# Reading the interface between a nanobody and TnpV

The target is the TnpV protein from Bacillota: MKELTYNQVGDYLMPNLKAEEPIFNSRYARMRYNYLKTNYPAHLLALKAKNKLNKHLKTVNQEAMQKIEILMEELLKKQPAPDKETHQMKWVQHMNKLKAQAEEIILKEIIYN

The starting binder is a nanobody (VHH): EVQLVESGGGVVQPGGSLRLSCAASGFELYLATMSWVRQAPGKGPEWVSSIMFGGFGYLYADSVKGRFTISRDNSKNTLYLQMNSLRPEDTALYYCARDLDGNSLGGFDVSSQGTLVTVSS

The two are predicted to dock like this:
């Protein structure tokens, strides 16, 4: 439980609220933070004040990491990859194309929600 | 801040082994396609190996197949290159890089500084 301290602002004694700073250990966490900052600043402030911001960013990132595997398997069933042994570069290009499709879904459903 | 920090280079005799490490911060290594690249003195960069995002595959240059093994440890967010049966022609500056578009030499957006591997008798 966090102890409140106070400082003076003009004629008033105001609580010294040190907002939680984001820790960006992931690209998805940074994207989520920026989304909240732009679109839901009051919600972001509440997360900071409750010291829940970094837990939220970690949870969103973990959900995104789990979702990428499921989406890639589904996309590969619909769009099978070329043979890796004989067409290595086309295989790489195909896998990255599908990753971009999966990531579009993750952004819409998890990050920009 | 996105960073890649490599280590493990050194001097080794022909036939010897080395393991290079590349610690990543600011992104999840598991979600990225990562590559090892080397540059021999007086030559351009040469792609060595890649590990695809999500565990979907590994790739090796013909010159290192069967001798080098790429891997990663997601709990440490660290990429590895195990180099066995080293030859003098493997002497180079080795660095790790994040592959933006799956082009093993043309699409890196972040790379490490490099660690020197010298194979000499």
């Amino acid at each position: 439980m966090k102890e409140l301290t106070y400082n003076q602002v003009g004629d008033y004694l105001m609580p010294n609220l040190k907002a939680e700073e984001p820790i960006f250990n992931s690209r998805y966490a940074r994207m989520r933070y920026n989304y909240l900052k732009t679109n839901y600043p009051a919600h972001l402030l509440a997360l900071k004040a409750k010291n829940k911001l970094n837990k939220h960013l970690k949870t969103v990132n973990q959900e995104a990491m789990q979702k990428i595997e499921i989406l890639m398997e589904e996309l590969l069933k619909k769009q099978p990859a070329p043979d890796k042994e004989t067409h290595q570069m086309k295989w790489v290009q195909h896998m990255n194309k599908l990753k971009a499709q999966a990531e579009e879904i993750i952004l819409k459903e998890i990050i920009y929600n | 801040e996105v960073q890649l920090v490599e280590s493990g280079g050194g001097v080794v005799q022909p036939g010897g082994s080395l393991r290079l490490s590349c610690a990543a911060s600011g992104f999840e290594l598991y979600l990225a396609t990562m590559s090892w690249v080397r540059q021999a003195p007086g030559k351009g960069p040469e792609w060595v190996s890649s590990i695809m995002f999500g565990g979907f595959g590994y790739l090796y240059a013909d010159s290192v197949k069967g001798r080098f093994t790429i891997s990663r440890d997601n709990s440490k967010n660290t990429l590895y290159l195990q180099m066995n049966s080293l030859r003098p022609e493997d002497t180079a500056l080795y660095y790790c890089a994040r592959d933006l578009d799956g082009n093993s030499l043309g699409g890196f957006d972040v790379s490490s500084q490099g660690t020197l591997v010298t194979v000499s008798s």

The site is mostly helical. One stretch of the target presents Met65, Ile68, Met72 and Leu76 alongside polar Asn61, Glu69 and Glu73. Another presents Met89, Trp91, Val92 and Met95 among Gln88, Asn96 and Lys99. The target's Lys84 loop and the segment from Phe24 to Tyr28 complete the surface.

All structures and outcomes here are computed, not measured, with each effect judged by comparing how predicted interfaces score. Each variant is built on, and compared with, the best design so far, called the reference. Numbering is sequential along each chain and follows no antibody scheme.

## CDR2, CDR1 and the target's helices

What does F53Y, adding a hydroxyl in the binder's CDR2 loop, do? The variant ranks lower. Phe53 rests against the target's Met72, Met95 and Lys99, whereas the tyrosine version cannot be placed with confidence. A polar tip may be costly in this largely greasy spot.

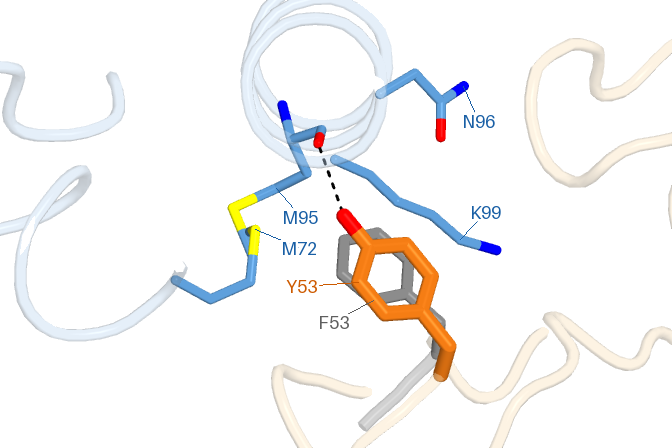
F53Y, with the old side chain gray, the new one orange, and target Met72, Met95, Asn96 and Lys99 blue. Throughout, dashed lines are the polar contacts of just the one model drawn; the text counts only contacts that most of the models share.

How does G57E+L59T fare at the end of CDR2? It is inferior by the score. Gly57 grazes the target's Lys84 and Trp91, and Leu59 lies against both and Gln88. No reliable pose emerges, so crowding by glutamate and lost nonpolar surface at threonine both remain possible causes.

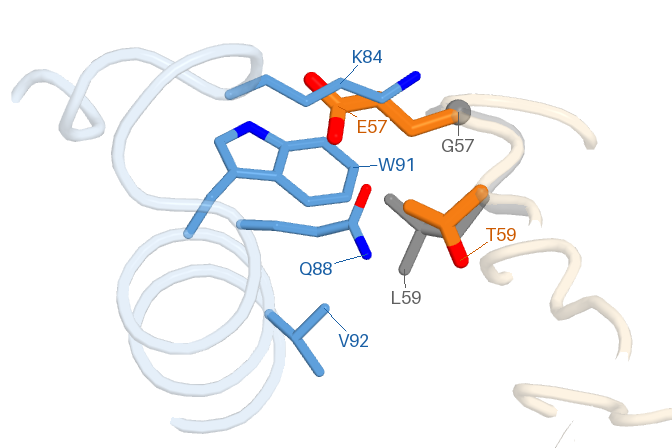
G57E+L59T laid onto the reference pose, near target Lys84, Gln88, Trp91 and Val92.

What if E28D+F53L shrinks a side chain in both CDR1 and CDR2? The calculation disfavors the pair. Binder Glu28 hydrogen-bonds to the target's Ser26 and Asn61, which a shorter aspartate might not reach, and leucine lacks the flat ring that Phe53 lays against the target's methionines. The variant's placement is uncertain, and neither edit can be singled out.

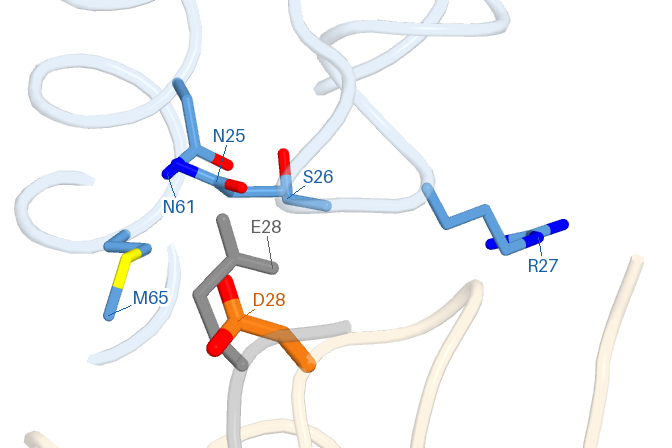
E28D beside target Ser26, Asn61 and Met65.

Can a flexible side chain serve in CDR2, as in F53M? This edit is predicted to weaken binding. Phe53's contacts with target Met72, Met95 and Lys99 give way to an unsettled model. Methionine is also nonpolar, which suggests that shape matters here as well as greasiness.

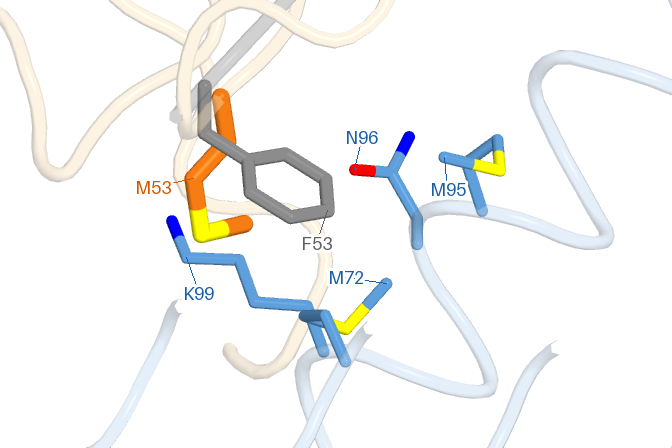
F53M laid onto the reference pose, among target Met72, Met95, Asn96 and Lys99.

What follows when E28Q removes a charge from CDR1? The ranking is essentially unchanged, and the edit is not kept. Gln28 still touches the target's Ser26 and Met65 and hydrogen-bonds to Asn61, though no longer to Ser26. Neither that bond nor the charge seems to count for much.

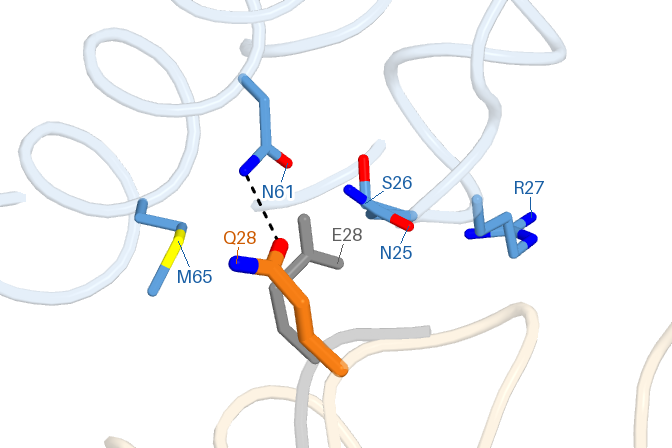
E28Q next to target Ser26, Asn61 and Met65.

How about redistributing bulk around CDR2 with F53V+L59W? The variant ranks lower and has no dependable pose. Valine may fall short of the target methionines that Phe53 reaches, or tryptophan may crowd Leu59's place by target Gln88 and Trp91.

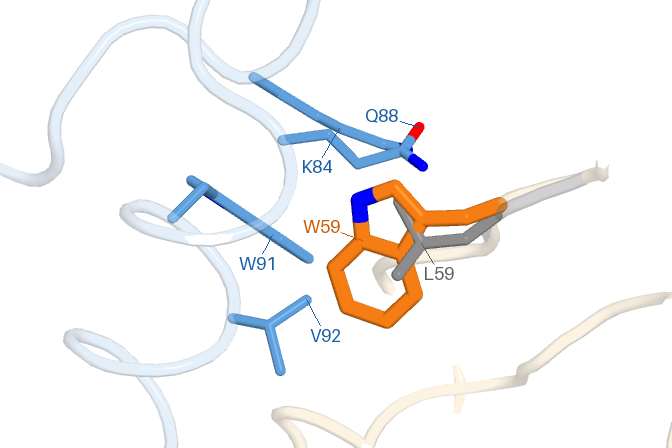
L59W laid onto the reference pose, by target Lys84, Gln88, Trp91 and Val92.

Does Y58W+L59K, a larger ring beside a positive charge, suit the end of CDR2? It is disfavored by the calculation. Tyr58 makes a backbone hydrogen bond with target Lys84, and Leu59 leans on that same residue. Lys59 could bring like charges together, but the model is too uncertain to show this or to clear the tryptophan.

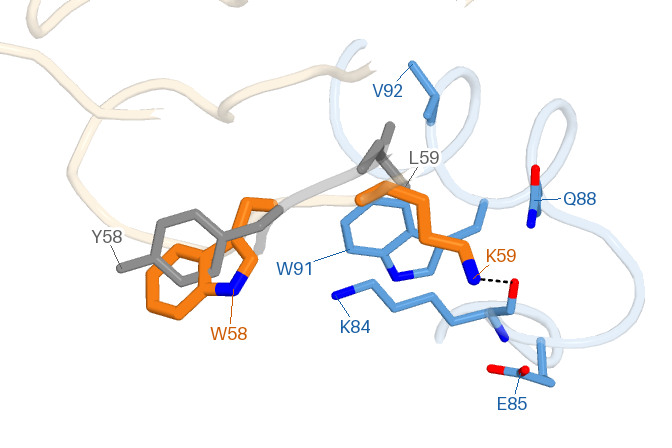
Y58W+L59K with target Lys84, Glu85, Gln88 and Trp91.

## Around the target's Trp91 and Asn25

What comes of L59I+G102L, which reshapes one side chain and adds another in CDR3? It ranks far higher and becomes the reference. Ile59 keeps leucine's contacts with target Lys84, Gln88 and Trp91 and adds Val92. Where Gly102 only brushed the target's Val92 and Asn96, Leu102 meets Trp91 and makes a backbone hydrogen bond with Asn96.

The binder also shifts: its Met52, Phe53 and Phe56 gain the target's Met95, Ile68 and Glu73 respectively, while its Glu28 loses packing against Ser26 and Met65 and the bond to Asn61. Fuller burial of the nonpolar helix faces plausibly explains the gain, though the two edits share the credit.

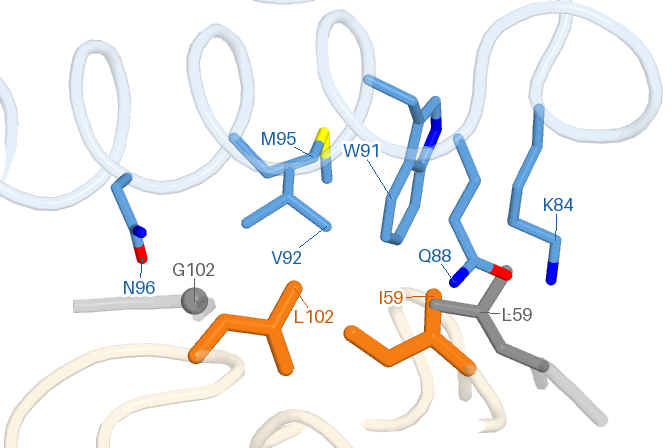
L59I+G102L against target Gln88, Trp91, Val92 and Asn96.

Where does G26Y+N103D, a ring in CDR1 and an acid in CDR3, stand against this reference? It is far inferior by the score. Gly26 and Asn103 only skim the target's Asn25 and Val92 respectively, and the variant finds no trustworthy pose. Such light contacts do not explain so large a drop.

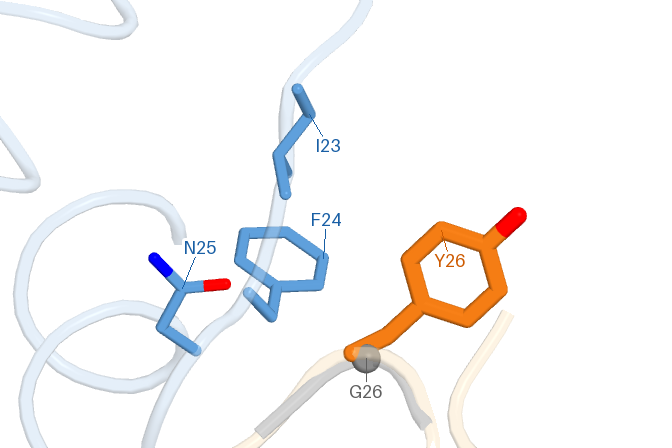
G26Y laid onto the reference pose, near target Ile23, Phe24 and Asn25.

What does R98W do at the base of CDR3? It is predicted to weaken binding. Neither side chain holds a steady contact with the target, yet the binder moves. CDR1 gains contacts with target Ser26, Tyr28 and Asn61, while binder Phe53 leaves Ile68 and Phe56 leaves Glu69 and Glu73. Arg98 may therefore help to position the loops.

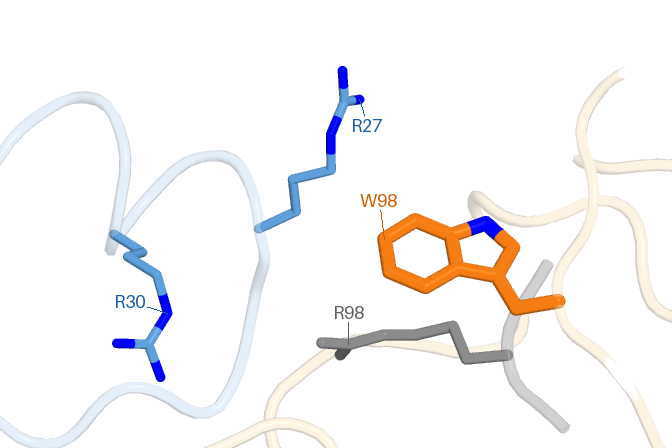
R98W with target Arg27 and Arg30.

## The target's Glu69 and Asn96 helices

How does Y30S+N103D, trimming CDR1 and adding charge to CDR3, compare? It ranks lower. Tyr30 hydrogen-bonds to target Glu69, but the short Ser30 makes no lasting contact. Binder position 103 merely trades a faint touch on target Val92 for one on Asn96. The lost bond is a plausible cause, although the acid may contribute.

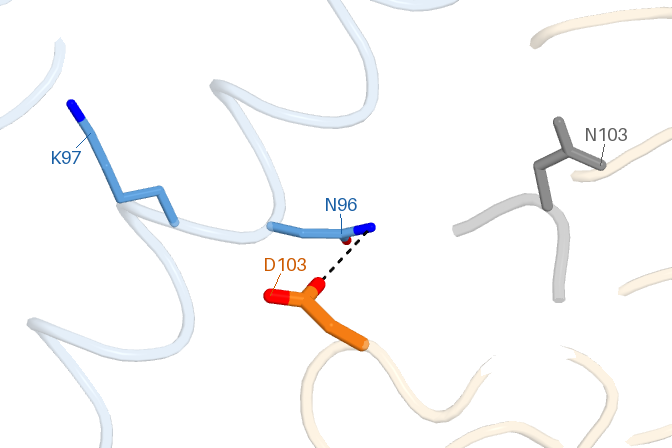
N103D near target Asn96 and Lys97, with the old binder laid onto the new pose.

What about G26M+F53D, which enlarges a CDR1 residue and makes a CDR2 residue acidic? The calculation strongly disfavors it. Gly26 hardly reaches target Asn25, but Phe53 now nestles against target Ile68, Met72 and Lys99. Burying a carboxylate there would probably be expensive, though with paired edits and no settled pose this remains an inference.

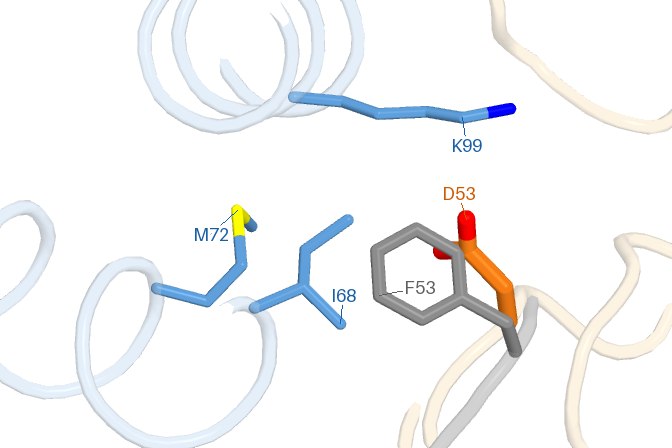
F53D laid onto the reference pose, facing target Ile68, Met72 and Lys99.

Do the CDR1 and CDR3 edits L29I+L102Y change the ranking? The variant ranks far lower. Binder position 29 has no stable target contact either way. Tyr102 gives up leucine's hold on target Trp91 and Asn96 and touches Ala100 instead. In the shifted pose CDR1 gains some packing, but binder Phe56 loses target Glu69, Glu73 and Leu76. The larger ring may not fit where leucine does.

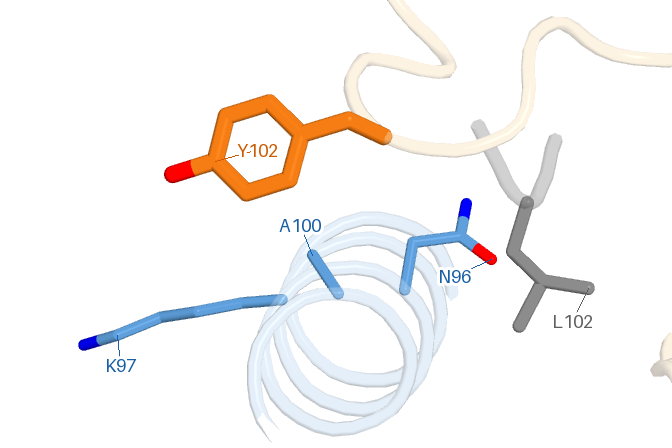
L102Y near target Asn96, Lys97 and Ala100, with the old binder laid onto the new pose.

What happens when M52Y+F56E changes two CDR2 side chains? Binding is predicted to weaken greatly. Met52 touches target Met95, and Phe56 spreads across target Glu69, Met72, Glu73, Leu76 and Met95. The variant cannot be reliably positioned. Glutamate would remove a broad nonpolar surface and bring an acid near other acids, while Tyr52 might add crowding.

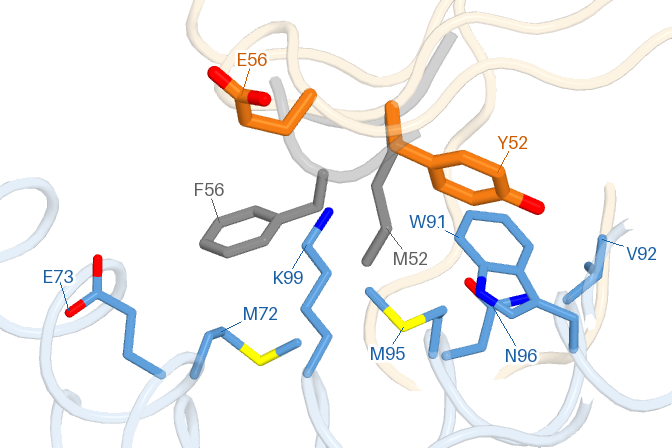
M52Y+F56E among target Met72, Glu73, Trp91 and Met95.

## The target's Asn61, Val92 and Lys84

How does L31E+D101A, adding an acid to CDR1 and removing one from CDR3, turn out? It is superior by the score, and both edits carry forward. Glu31 keeps leucine's contact with target Met65 and adds a hydrogen bond to Asn61. Asp101 lightly touched target Asn96 and Lys99, and Ala101 brushes only Asn96. Binder Phe53 also exchanges target Met72 for Met65. Glutamate's nonpolar stem and polar tip seem to suit this mixed patch, but its effect is not isolated.

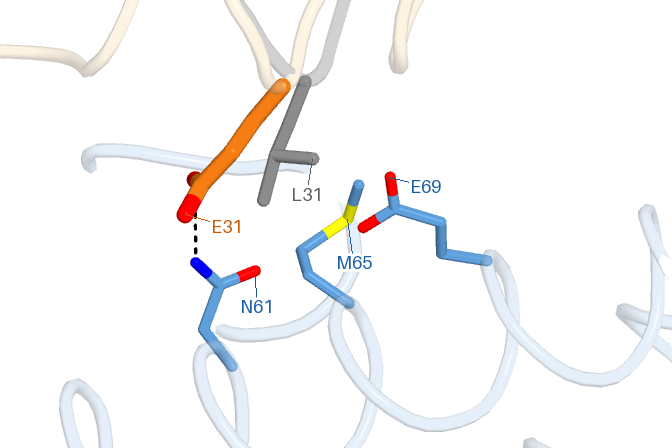
L31E beside target Asn61, Met65 and Glu69.

What does S104L, a larger and nonpolar side chain in CDR3, bring? It is predicted to strengthen binding, and this variant becomes the reference. Ser104 had no consistent partner, whereas Leu104 settles against target Trp91 and Val92 and forms a backbone hydrogen bond with Asn96. Here a single edit earns the credit, probably by covering that hydrophobic patch.

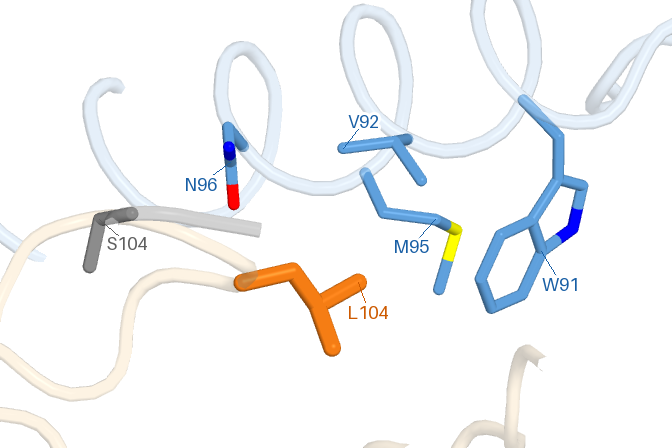
S104L against target Trp91, Val92, Met95 and Asn96, with the old binder laid onto the new pose.

Can CDR2 exchange a ring for a positive charge through Y58R? The variant is far inferior by the score. The backbone hydrogen bond with target Lys84 persists, so the contacts leave the drop unexplained. Repulsion from that lysine, or loss of the ring's support for the binder loop, is possible.

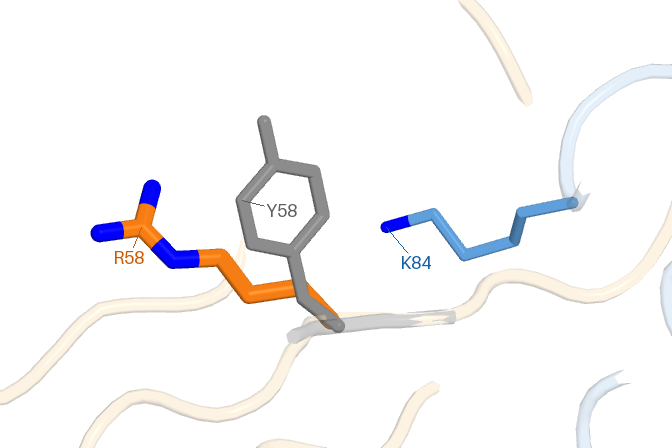
Y58R next to target Lys84.

What of R98E+L104I, a charge reversal and an isomer swap in CDR3? The pair ranks far lower. In the reference, Arg98 now hydrogen-bonds to the backbone of target Asn25, a link that Glu98 lacks. The pose moves, and Ile104 meets target Met89 in place of Trp91, Val92 and Asn96. Either loss could be responsible.

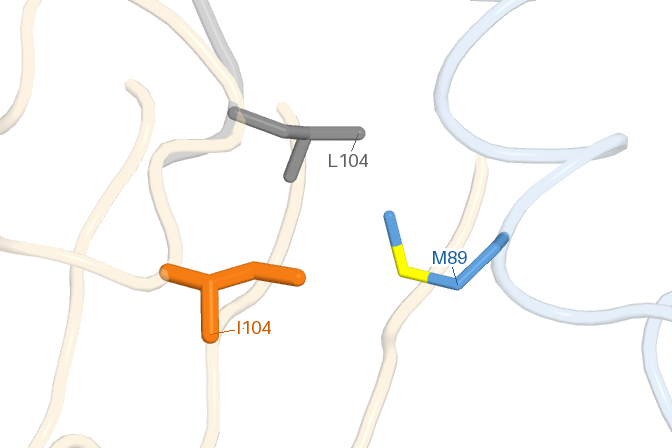
L104I by target Met89, with the old binder laid onto the new pose.

How does an aromatic ring fare in CDR3 with L104Y? It is strongly disfavored by the calculation. Leucine's packing against target Trp91 and Val92 and its backbone bond with Asn96 disappear, and Tyr104 finds no steady replacement. The patch appears to prefer a compact aliphatic group to a long ring with a polar tip.

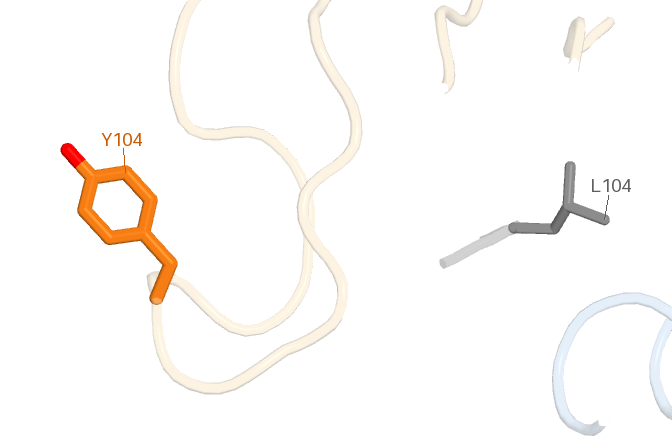
L104Y, with the old binder laid onto the new pose and no target residue close enough to draw.

## The interface as a whole

The best design carries L31E+L59I+D101A+G102L+S104L: EVQLVESGGGVVQPGGSLRLSCAASGFELYEATMSWVRQAPGKGPEWVSSIMFGGFGYIYADSVKGRFTISRDNSKNTLYLQMNSLRPEDTALYYCARDLALNLLGGFDVSSQGTLVTVSS

It ranks far higher than the start, and its interface is predicted with confidence. CDR3 sits differently than in earlier models: binder Leu104 covers target Trp91, while Leu102 now lies against target Tyr28 and Met65.

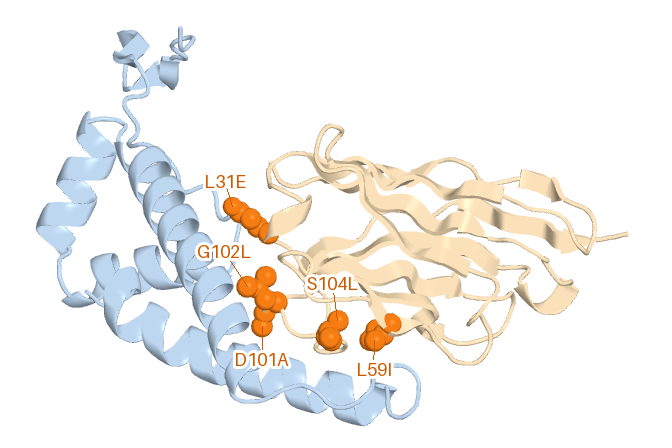
The final complex, with the target pale blue, the binder pale orange and the side chains that differ from the start as orange spheres.

The predictions favor a binder that covers this target's helices with well-fitted nonpolar side chains. In and beside CDR2, that means Phe53 against target Met65, Ile68 and Lys99, Phe56 across Met72, Leu76 and Met95, Met52 on Met95, and Ile59 by Trp91 and Val92. In CDR3 they favor leucine at 102 and 104. Single edits most directly support the binder's Phe53, Tyr58 and Leu104, while the other preferences rest on paired edits.

Around this core, the favored design makes hydrogen bonds: binder Glu31 with target Asn61, Arg98 with Asn25, Asn103 with Lys99, and backbone links from Tyr58 to Lys84, Ala101 to Lys99 and Leu104 to Asn96. The predictions argue against replacing Phe53, even with tyrosine or methionine, and against arginine at 58, tyrosine at 104 or giving up Arg98. They also disfavor variants that carry tyrosine at 102 or bring charge into the binder's nonpolar positions 53, 56 and 59.